# Antibody variants against an archaeal iron-molybdenum cofactor biosynthesis protein

The binder covers a surface of loops and neighboring helices on an archaeal dinitrogenase iron-molybdenum cofactor biosynthesis domain-containing protein. All structures and binding outcomes here come from computation, and none has been measured.

Target sequence: MRVKIAIPVKDNEGLESVISDVFSRAKYFFIGELEKERLVESSIIENEYTSLEYGAGPLVIKMLKDKGVKVVATREIGMGASSLLKSYGIKRIQASEGTTVKELIKLIQREL

Starting antibody Fv: VH: EVQLVESGGGLVKPGGSLKLSCTASGFTLRDSPMSWVRQTPEKRLEWVAFINEKVNFEYYPDTVKGRFTISRDNAENTLYLQMSSLKSEDTAIYYCARLGKKLKMYWGLGTTLTVSS VL: DIQMTQSPSSLSASLGGRVTITCKASQDIYKYLAWYQHKPGKGPRLLIHYASSLQPGIPSRFSGSGSGRDYSFSISNLEPEDVATYYCLQKLDFDSFGAGTKLELK

Modelled complex:
């Protein structure tokens, strides 16, 4: 069974990319597919909503839902963002500052 | 000239319904997310509804969820807010807003809703 | 929701004077904060985005600063047209306004 994950990241450095301090305003998203215990597909996409004046949160979360994302790893987020993720059945794992995508994938795999 | 003009405000009793309209001129709505924002008598600004440009996503704060519905008609260049089960707390000036793609957000002139017995 | 505490709720100041308005967020908002001016009968006007960046066409007597949870907005050399209500807006994930500050001239 494949599980699609998303991680907001500061840069486009693949598995060495570092989690973004912010969620909806992150410059990039790492998108990965996990099958059993393996990362089978991945990409980093540029966030089209980072410069919106208003409404970035709802639009980013809708975008992730539409891509079939089931798990996100984030830094601290507000209750509005957390609640909307939950309503879409997207599990959120809280991450520490400076954590890499590689480290977060291991955390996500343990939580599945 | 870019304009957003709201209409449809008025006096309504608690429990009543009202539909607001916002017509754009000088630009088209189809490429922008849109929102309704209200200013209460206490001068607080509160976001009340959001709709994306693709017309497949709407979002509302808990204070109005289930009572307010945002919609848009891109062919008529018009945004709507259908309000039902109105409460005195919904008394406000309602603005439509075009969410800026880079730096510019446009606001309408506002239309007033009063909910009182 | 990220709560914005805006102070003061109202101000009176003299022409040519200086005023400062503050907003405190309930969590770090990483400078994703804007300042708006609102006058009756008009839509809100964006003055400052990203905590300190002045919008084109806005006079330099308007300024903003801050980081983390603590943000400030100032108007120097007050003019009659500055009579308005001023709002901060955090726009990190889900946007919320401060309660507003009504500015009047003495």
């Amino acid at each position: 069974m494949r599980v699609k994950i998303a991680i907001p990241v500061k840069d486009n450095e693949g598995l060495e990319s570092v989690i973004s301090d912010v969620f909806s305003r992150a410059k990039y998203f790492f998108i990965g597919e996990l099958e059993k215990e393996r990362l089978v597909e991945s990409s980093i996409i540029e966030n089209e909503y980072t410069s919106l004046e208003y409404g970035a949160g709802p639009l980013v979360i809708k975008m992730l839902k539409d891509k079939g994302v089931k798990v996100v790893a984030t830094r601290e987020i507000g209750m509005g963002a957390s609640s909307l993720l939950k309503s879409y059945g997207i599990k959120r794992i809280q991450a520490s500052e400076g954590t890499t995508v590689k480290e977060l994938i291991k955390l996500i795999q343990r939580e599945l | 000239e870019v304009q957003l003009v709201e209409s449809g405000g008025g006096l309504v009793k608690p429990g009543g319904s009202l539909k607001l309209s916002c017509t754009a001129s000088g630009f088209t709505l189809r490429d922008s997310p849109m929102s309704w924002v209200r200013q209460t008598p206490e001068k607080r600004l509160e976001w009340v509804a959001f709709i994306n440009e693709k017309v497949n996503f709407e979002y509302y704060p808990d204070t109005v969820k289930g009572r307010f519905t945002i919609s848009r008609d891109n062919a008529e260049n018009t945004l709507y807010l259908q309000m039902s089960s109105l409460k005195s707390e919904d008394t406000a000036i309602y603005y439509c807003a075009r969410l800026g793609k880079k730096l510019k957000m446009y606001w309408g002139l506002g239309t007033t809703l009063t909910v009182s017995s | 929701d990220i709560q914005m505490t805006q102070s003061p709720s109202s101000l009176s100041a003299s022409l040519g004077g200086r005023v400062t308005i503050t907003c405190k967020a309930s969590q770090d908002i990483y400078k994703y904060l804007a300042w708006y001016q609102h006058k009756p009968g008009k839509g809100p006007r964006l003055l400052i985005h990203y905590a300190s960046s002045l919008q084109p066409g806005i006079p330099s007597r308007f300024s903003g600063s801050g980081s983390g949870r603590d943000y400030s907005f100032s108007i120097s050399n007050l003019e009659p047209e500055d009579v308005a209500t001023y709002y901060c807006l955090q726009k990190l994930d889900f946007d919320s306004f401060g309660a507003g500050t009504k500015l009047e001239l003495k």

Numbering is sequential along each chain. Binder residues are marked VH or VL, and unmarked residues belong to the target. Initially, VL covers the loop from D21 to R25, while both chains meet Y54 and the helices bearing P58 and L84. Each variant is built from and compared with the incumbent, the best design so far.

## CDR-L1 and the CDR3 loops

Variant 1 makes three VL swaps: Y to N at position 30, L to F at position 92 and F to Y at position 94. The calculation strongly disfavors it. In the incumbent, VL Y30 and VL L92 meet V22, while VL F94 lies against a largely nonpolar helical patch of G57, P58, I61, G80, A81 and L84. Extra bulk or a hydroxyl may fit poorly here, but the variant has no reliable placement to show this.

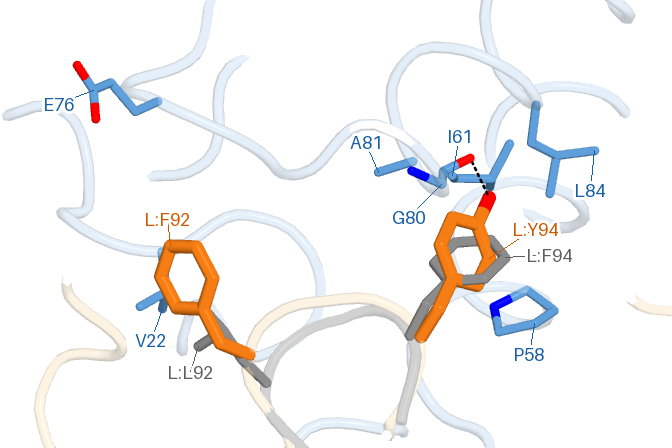
VL F to Y at position 94 and L to F at position 92 near V22, P58 and L84, with old side chains gray, new ones orange and target residues blue. In every panel, a dashed line is a polar contact in that particular model; the text follows the consensus of the predictions, so the two can differ.

Variant 2 pairs VH L to I at position 99 with VL Y to H at position 30. Predicted binding is improved, and both swaps are kept. VH I99 retains the contact with Y54 and adds L52, while VL H30 keeps V22 but loses D21. Nearby, VH G100 gains a backbone hydrogen bond with E53 and VH K101 reaches L52, suggesting a better-seated CDR-H3.

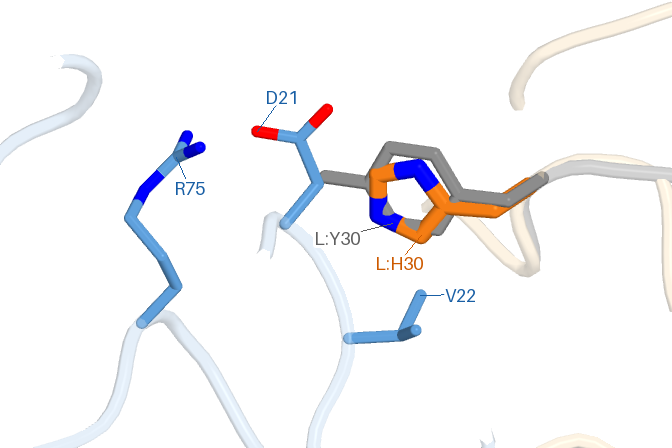
VL Y to H at position 30, with D21, V22 and R75.

Variant 3 combines VH K to F at position 101 with VL K to R at position 91 and D to L at position 95. The modelled interaction gets stronger, making this the incumbent. VL L95 gives up a hydrogen bond to the G55 backbone but offers Y54 a nonpolar neighbor. VL R91 adds a hydrogen bond to the E53 backbone, despite lying near the positive R25. These changes may outweigh the loss of the L52 contact at VH position 101 and of the VH G100 bond.

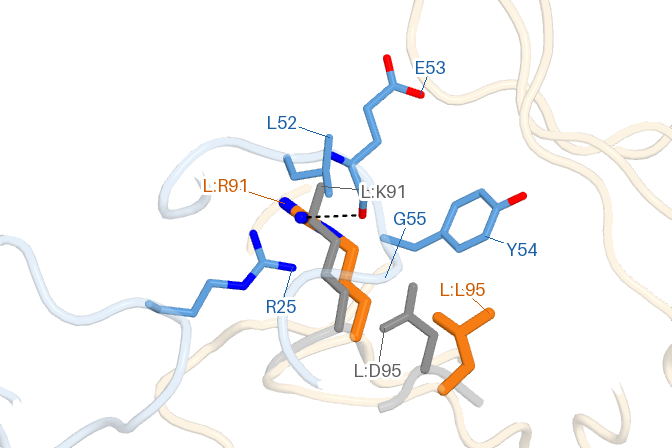
VL K to R at position 91 and D to L at position 95, with R25, E53 and Y54.

Variant 4 carries VH F to I at position 57, plus VL Y to E at position 32 and D to Y at position 93. It is a far poorer predicted binder. The incumbent's VH F57 rests against P58, L59 and K62, VL Y32 meets R25, and VL D93 hydrogen-bonds to the side chain and backbone of S24. Losing these rings and the carboxylate could be costly, although the new geometry is uncertain.

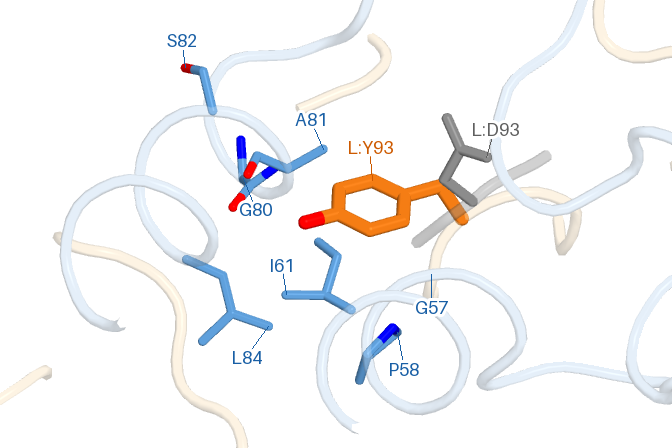
VL D to Y at position 93, overlaid on the earlier design's pose near G57, P58 and I61.

In variant 5, VH G to R at position 100 accompanies VL D to F at position 93. Predicted binding is greatly reduced. VH R100 hydrogen-bonds to E53, which glycine only grazes. VL F93 loses the S24 bonds and occupies the helical patch, while VL F94 picks up Y54 and G55. The added packing apparently cannot compensate for a rearranged CDR-L3 without its polar anchor.

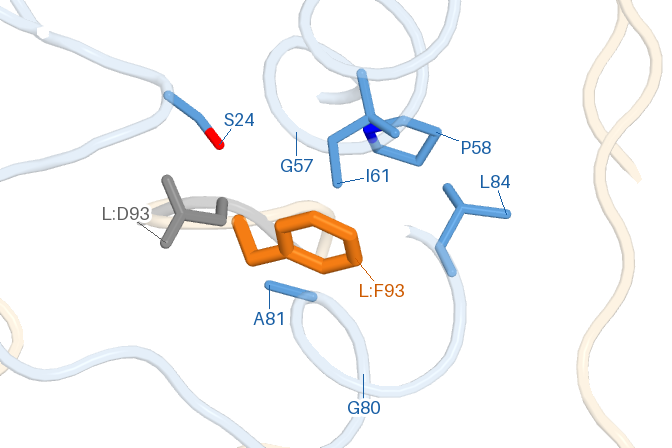
VL D to F at position 93, with S24, G57, P58 and I61.

Variant 6 swaps VH I to H at position 99 and VL R to K at position 91. The pair is predicted to destabilize the complex. VH H99 still touches Y54 and adds a hydrogen bond to its backbone, whereas VL K91 trades the E53 backbone bond for contact with Y54. That lost bond, or the cost of burying polar groups beside the ring, may explain the decline.

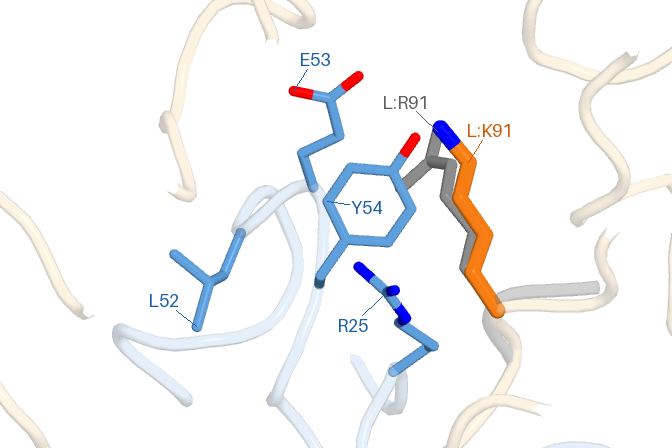
VL R to K at position 91, with R25, E53 and Y54.

Variant 7 introduces VH N to S at position 56, with VL L to K at position 92 and F to L at position 94. The modelled interaction gets much weaker. VH N56 only brushes K62 in the incumbent, but the VL swaps put a charge where leucine meets V22 and remove the ring from the helical patch. Either could impair packing, though no dependable pose emerges.

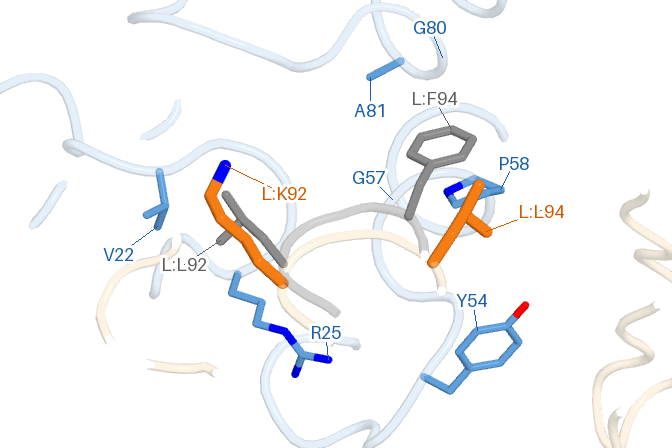
VL F to L at position 94 and L to K at position 92, with V22, R25 and P58.

Variant 8 makes VH L to G at position 103 and VL H to Y at position 30. Predicted binding is essentially unchanged, and the incumbent stays. VH G103 loses most contact with E53, while VL Y30 covers D21 and V22 without the hydrogen bond that histidine makes to the D21 backbone in this incumbent. Both sites seem tolerant of these residues, unless opposing effects cancel.

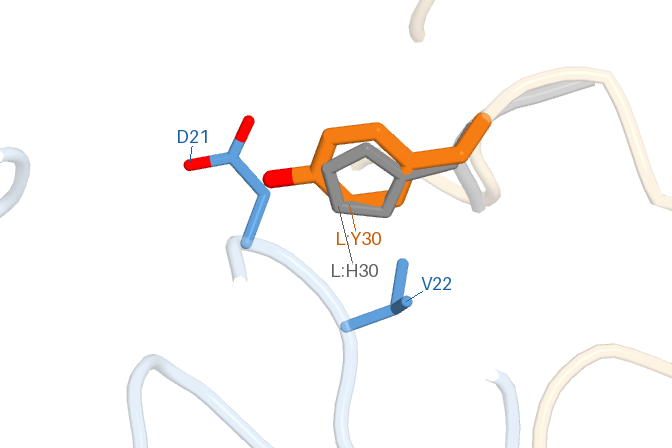
VL H to Y at position 30, beside D21 and V22.

## The VH loops and the adjoining VL surface

Variant 9 joins VH P to L at position 33 and F to Y at position 50 with VL Y to W at position 32. It is heavily disfavored by the calculation. In the incumbent, VH P33 has no persistent contact, VH F50 lies against G55 and VL Y32 meets R25. Every replacement is larger, so crowding is plausible, but the pose is too uncertain to tell.

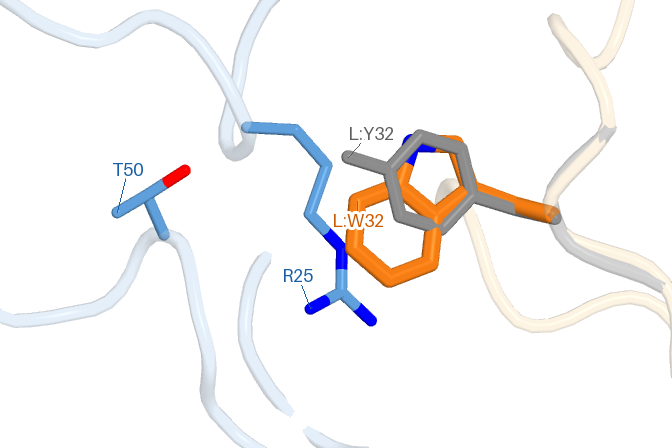
VL Y to W at position 32, overlaid on the earlier design's pose near R25 and T50.

Variant 10 has VH I to L at position 99 and VL L to F at position 92. Predicted binding is sharply reduced. The replaced residues touch Y54 and V22, respectively, and the variant cannot be placed reliably. The starting design accommodates VH L99, and variant 1 also carries VL F92, so suspicion falls on the phenylalanine, although it is never tested alone.

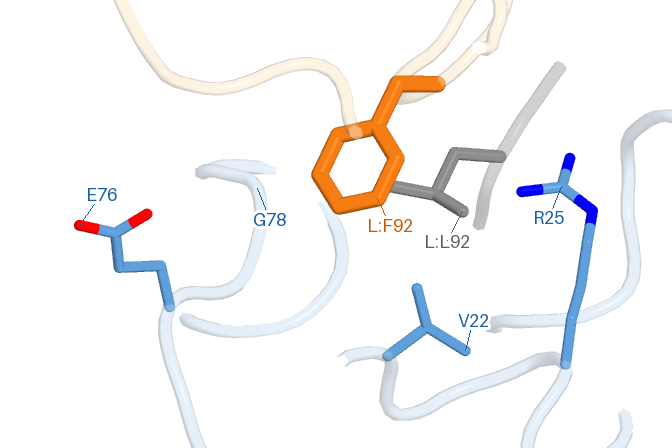
VL L to F at position 92, with V22, R25 and E76.

Variant 11 combines VH Y to F at position 59 with VL F to P at position 94 and L to S at position 95. These swaps are predicted to destabilize the complex severely. VH F59 keeps P58 and exchanges L84 for Y54, and VL S95 adds a hydrogen bond to the E53 backbone. VL P94, however, makes no lasting target contact, and withdrawal from the helical patch is a likely contributor.

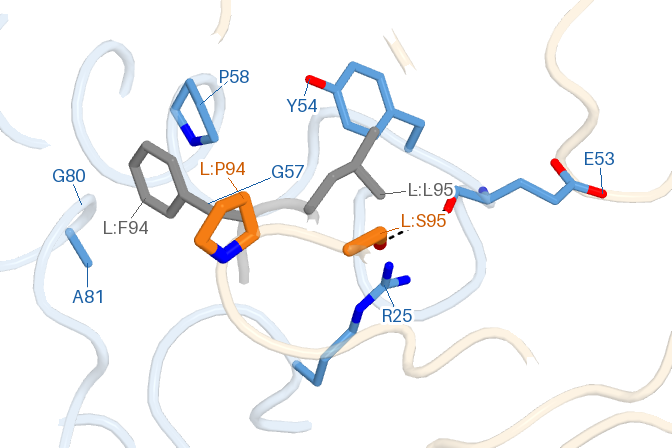
VL F to P at position 94 and L to S at position 95, with E53, Y54 and P58.

Variant 12 changes only VH: N to D at position 52, V to T at position 55 and L to K at position 103. It is a better predicted binder and becomes the incumbent. VH D52 gains contact with L59, while VH T55 stays off the target. VH K103 hydrogen-bonds through its backbone to E53, where leucine only makes a packing contact. Its positive charge may also suit that glutamate.

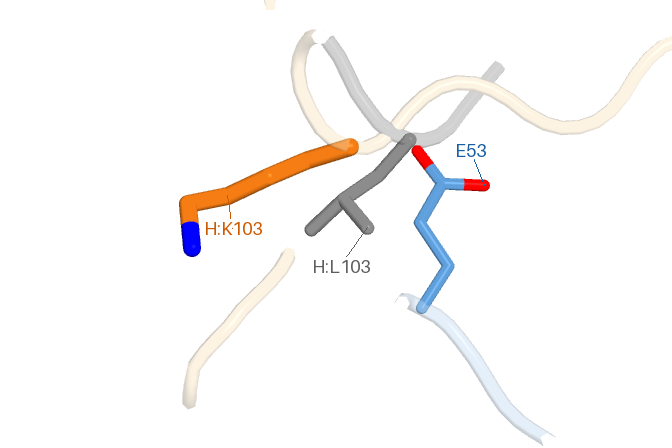
VH L to K at position 103 beside E53, with the old binder overlaid on the new pose.

Variant 13 also alters VH, with P to N at position 33, E to K at position 58 and M to G at position 105. The calculation favors it, and all three swaps carry forward. VH N33 meets Y54 and hydrogen-bonds to it through the backbone, possibly using the amide hydrogen that proline lacks. VH G105 gives up methionine's contacts with E53 and Y54, and VH K58 has no stable contact. Elsewhere, VL Q27 gains bonds to the E76 and G78 backbones while some S24 contacts are lost, so the source of the gain is unresolved.

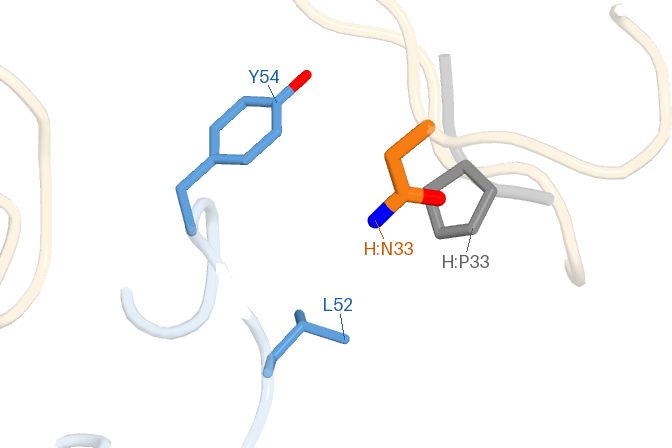
VH P to N at position 33, with L52 and Y54.

Variant 14 pairs VH F to G at position 101 with VL D to Y at position 93. The modelled interaction becomes far weaker. VH G101 loses the packing and backbone bond that phenylalanine now makes with E53, and VH N33 and VH W47 lose Y54. VL Y93 leaves S24 for the helical patch, echoing variant 5 and suggesting again that a ring here disturbs CDR-L3.

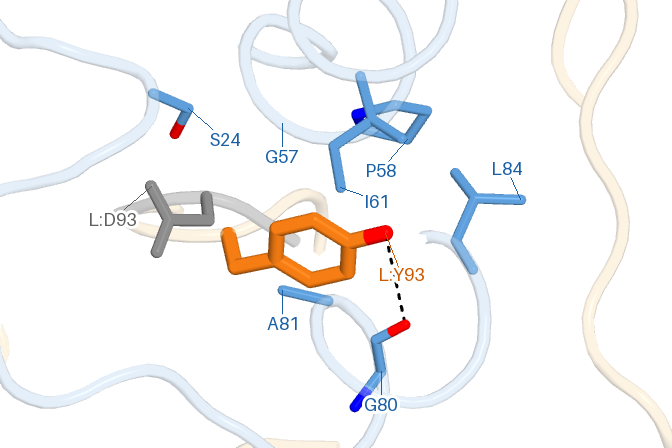
VL D to Y at position 93, with S24, G57, P58 and G80.

Variant 15 makes three VH swaps: S to G at position 35, D to R at position 52 and F to W at position 101. The result is a much poorer predicted binder. Glycine removes the VH S35 hydroxyl that bonds to Y54, while bulkier residues replace those touching L59 and E53. Without a trustworthy pose, the cause remains open.

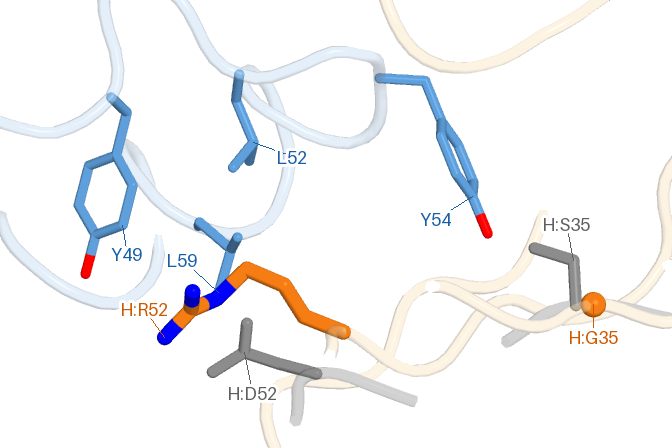
VH D to R at position 52 and S to G at position 35, overlaid on the earlier design's pose near Y54 and L59.

## The complete interface

Variant 13 is the best design overall, with predicted binding far better than at the start. It accumulates the swaps of variants 2, 3, 12 and 13.

Final sequence: VH: EVQLVESGGGLVKPGGSLKLSCTASGFTLRDSNMSWVRQTPEKRLEWVAFIDEKTNFKYYPDTVKGRFTISRDNAENTLYLQMSSLKSEDTAIYYCARIGFKKKGYWGLGTTLTVSS VL: DIQMTQSPSSLSASLGGRVTITCKASQDIHKYLAWYQHKPGKGPRLLIHYASSLQPGIPSRFSGSGSGRDYSFSISNLEPEDVATYYCLQRLDFLSFGAGTKLELK

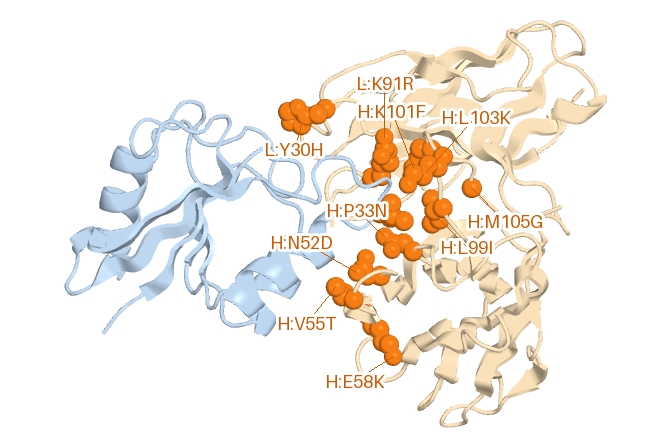
The final complex, with the target pale blue, the binder pale orange and side chains that differ from the start as orange spheres.

The predictions favor a CDR-L3 with leucine at VL 92 against V22, a small hydrogen-bonding aspartate at VL 93 for S24, and phenylalanine at VL 94 on the helical patch. The aromatic VH F50, VH F57 and VH Y59 extend coverage of the helices, and VL Y32 meets R25.

Around Y54, they favor nonpolar walls from VH W47, VH I99 and VL L95, with hydrogen bonds from VH S35 and the VH N33 backbone. E53 is held by the backbone of VH 101 to 103 and by arginine at VL 91.

Because swaps always come in groups, preferences at single positions remain inferences. The calculations argue against rings at VL 93, phenylalanine or lysine at VL 92, and replacement of VL F94 or VL Y32, even when a variant gains contacts elsewhere.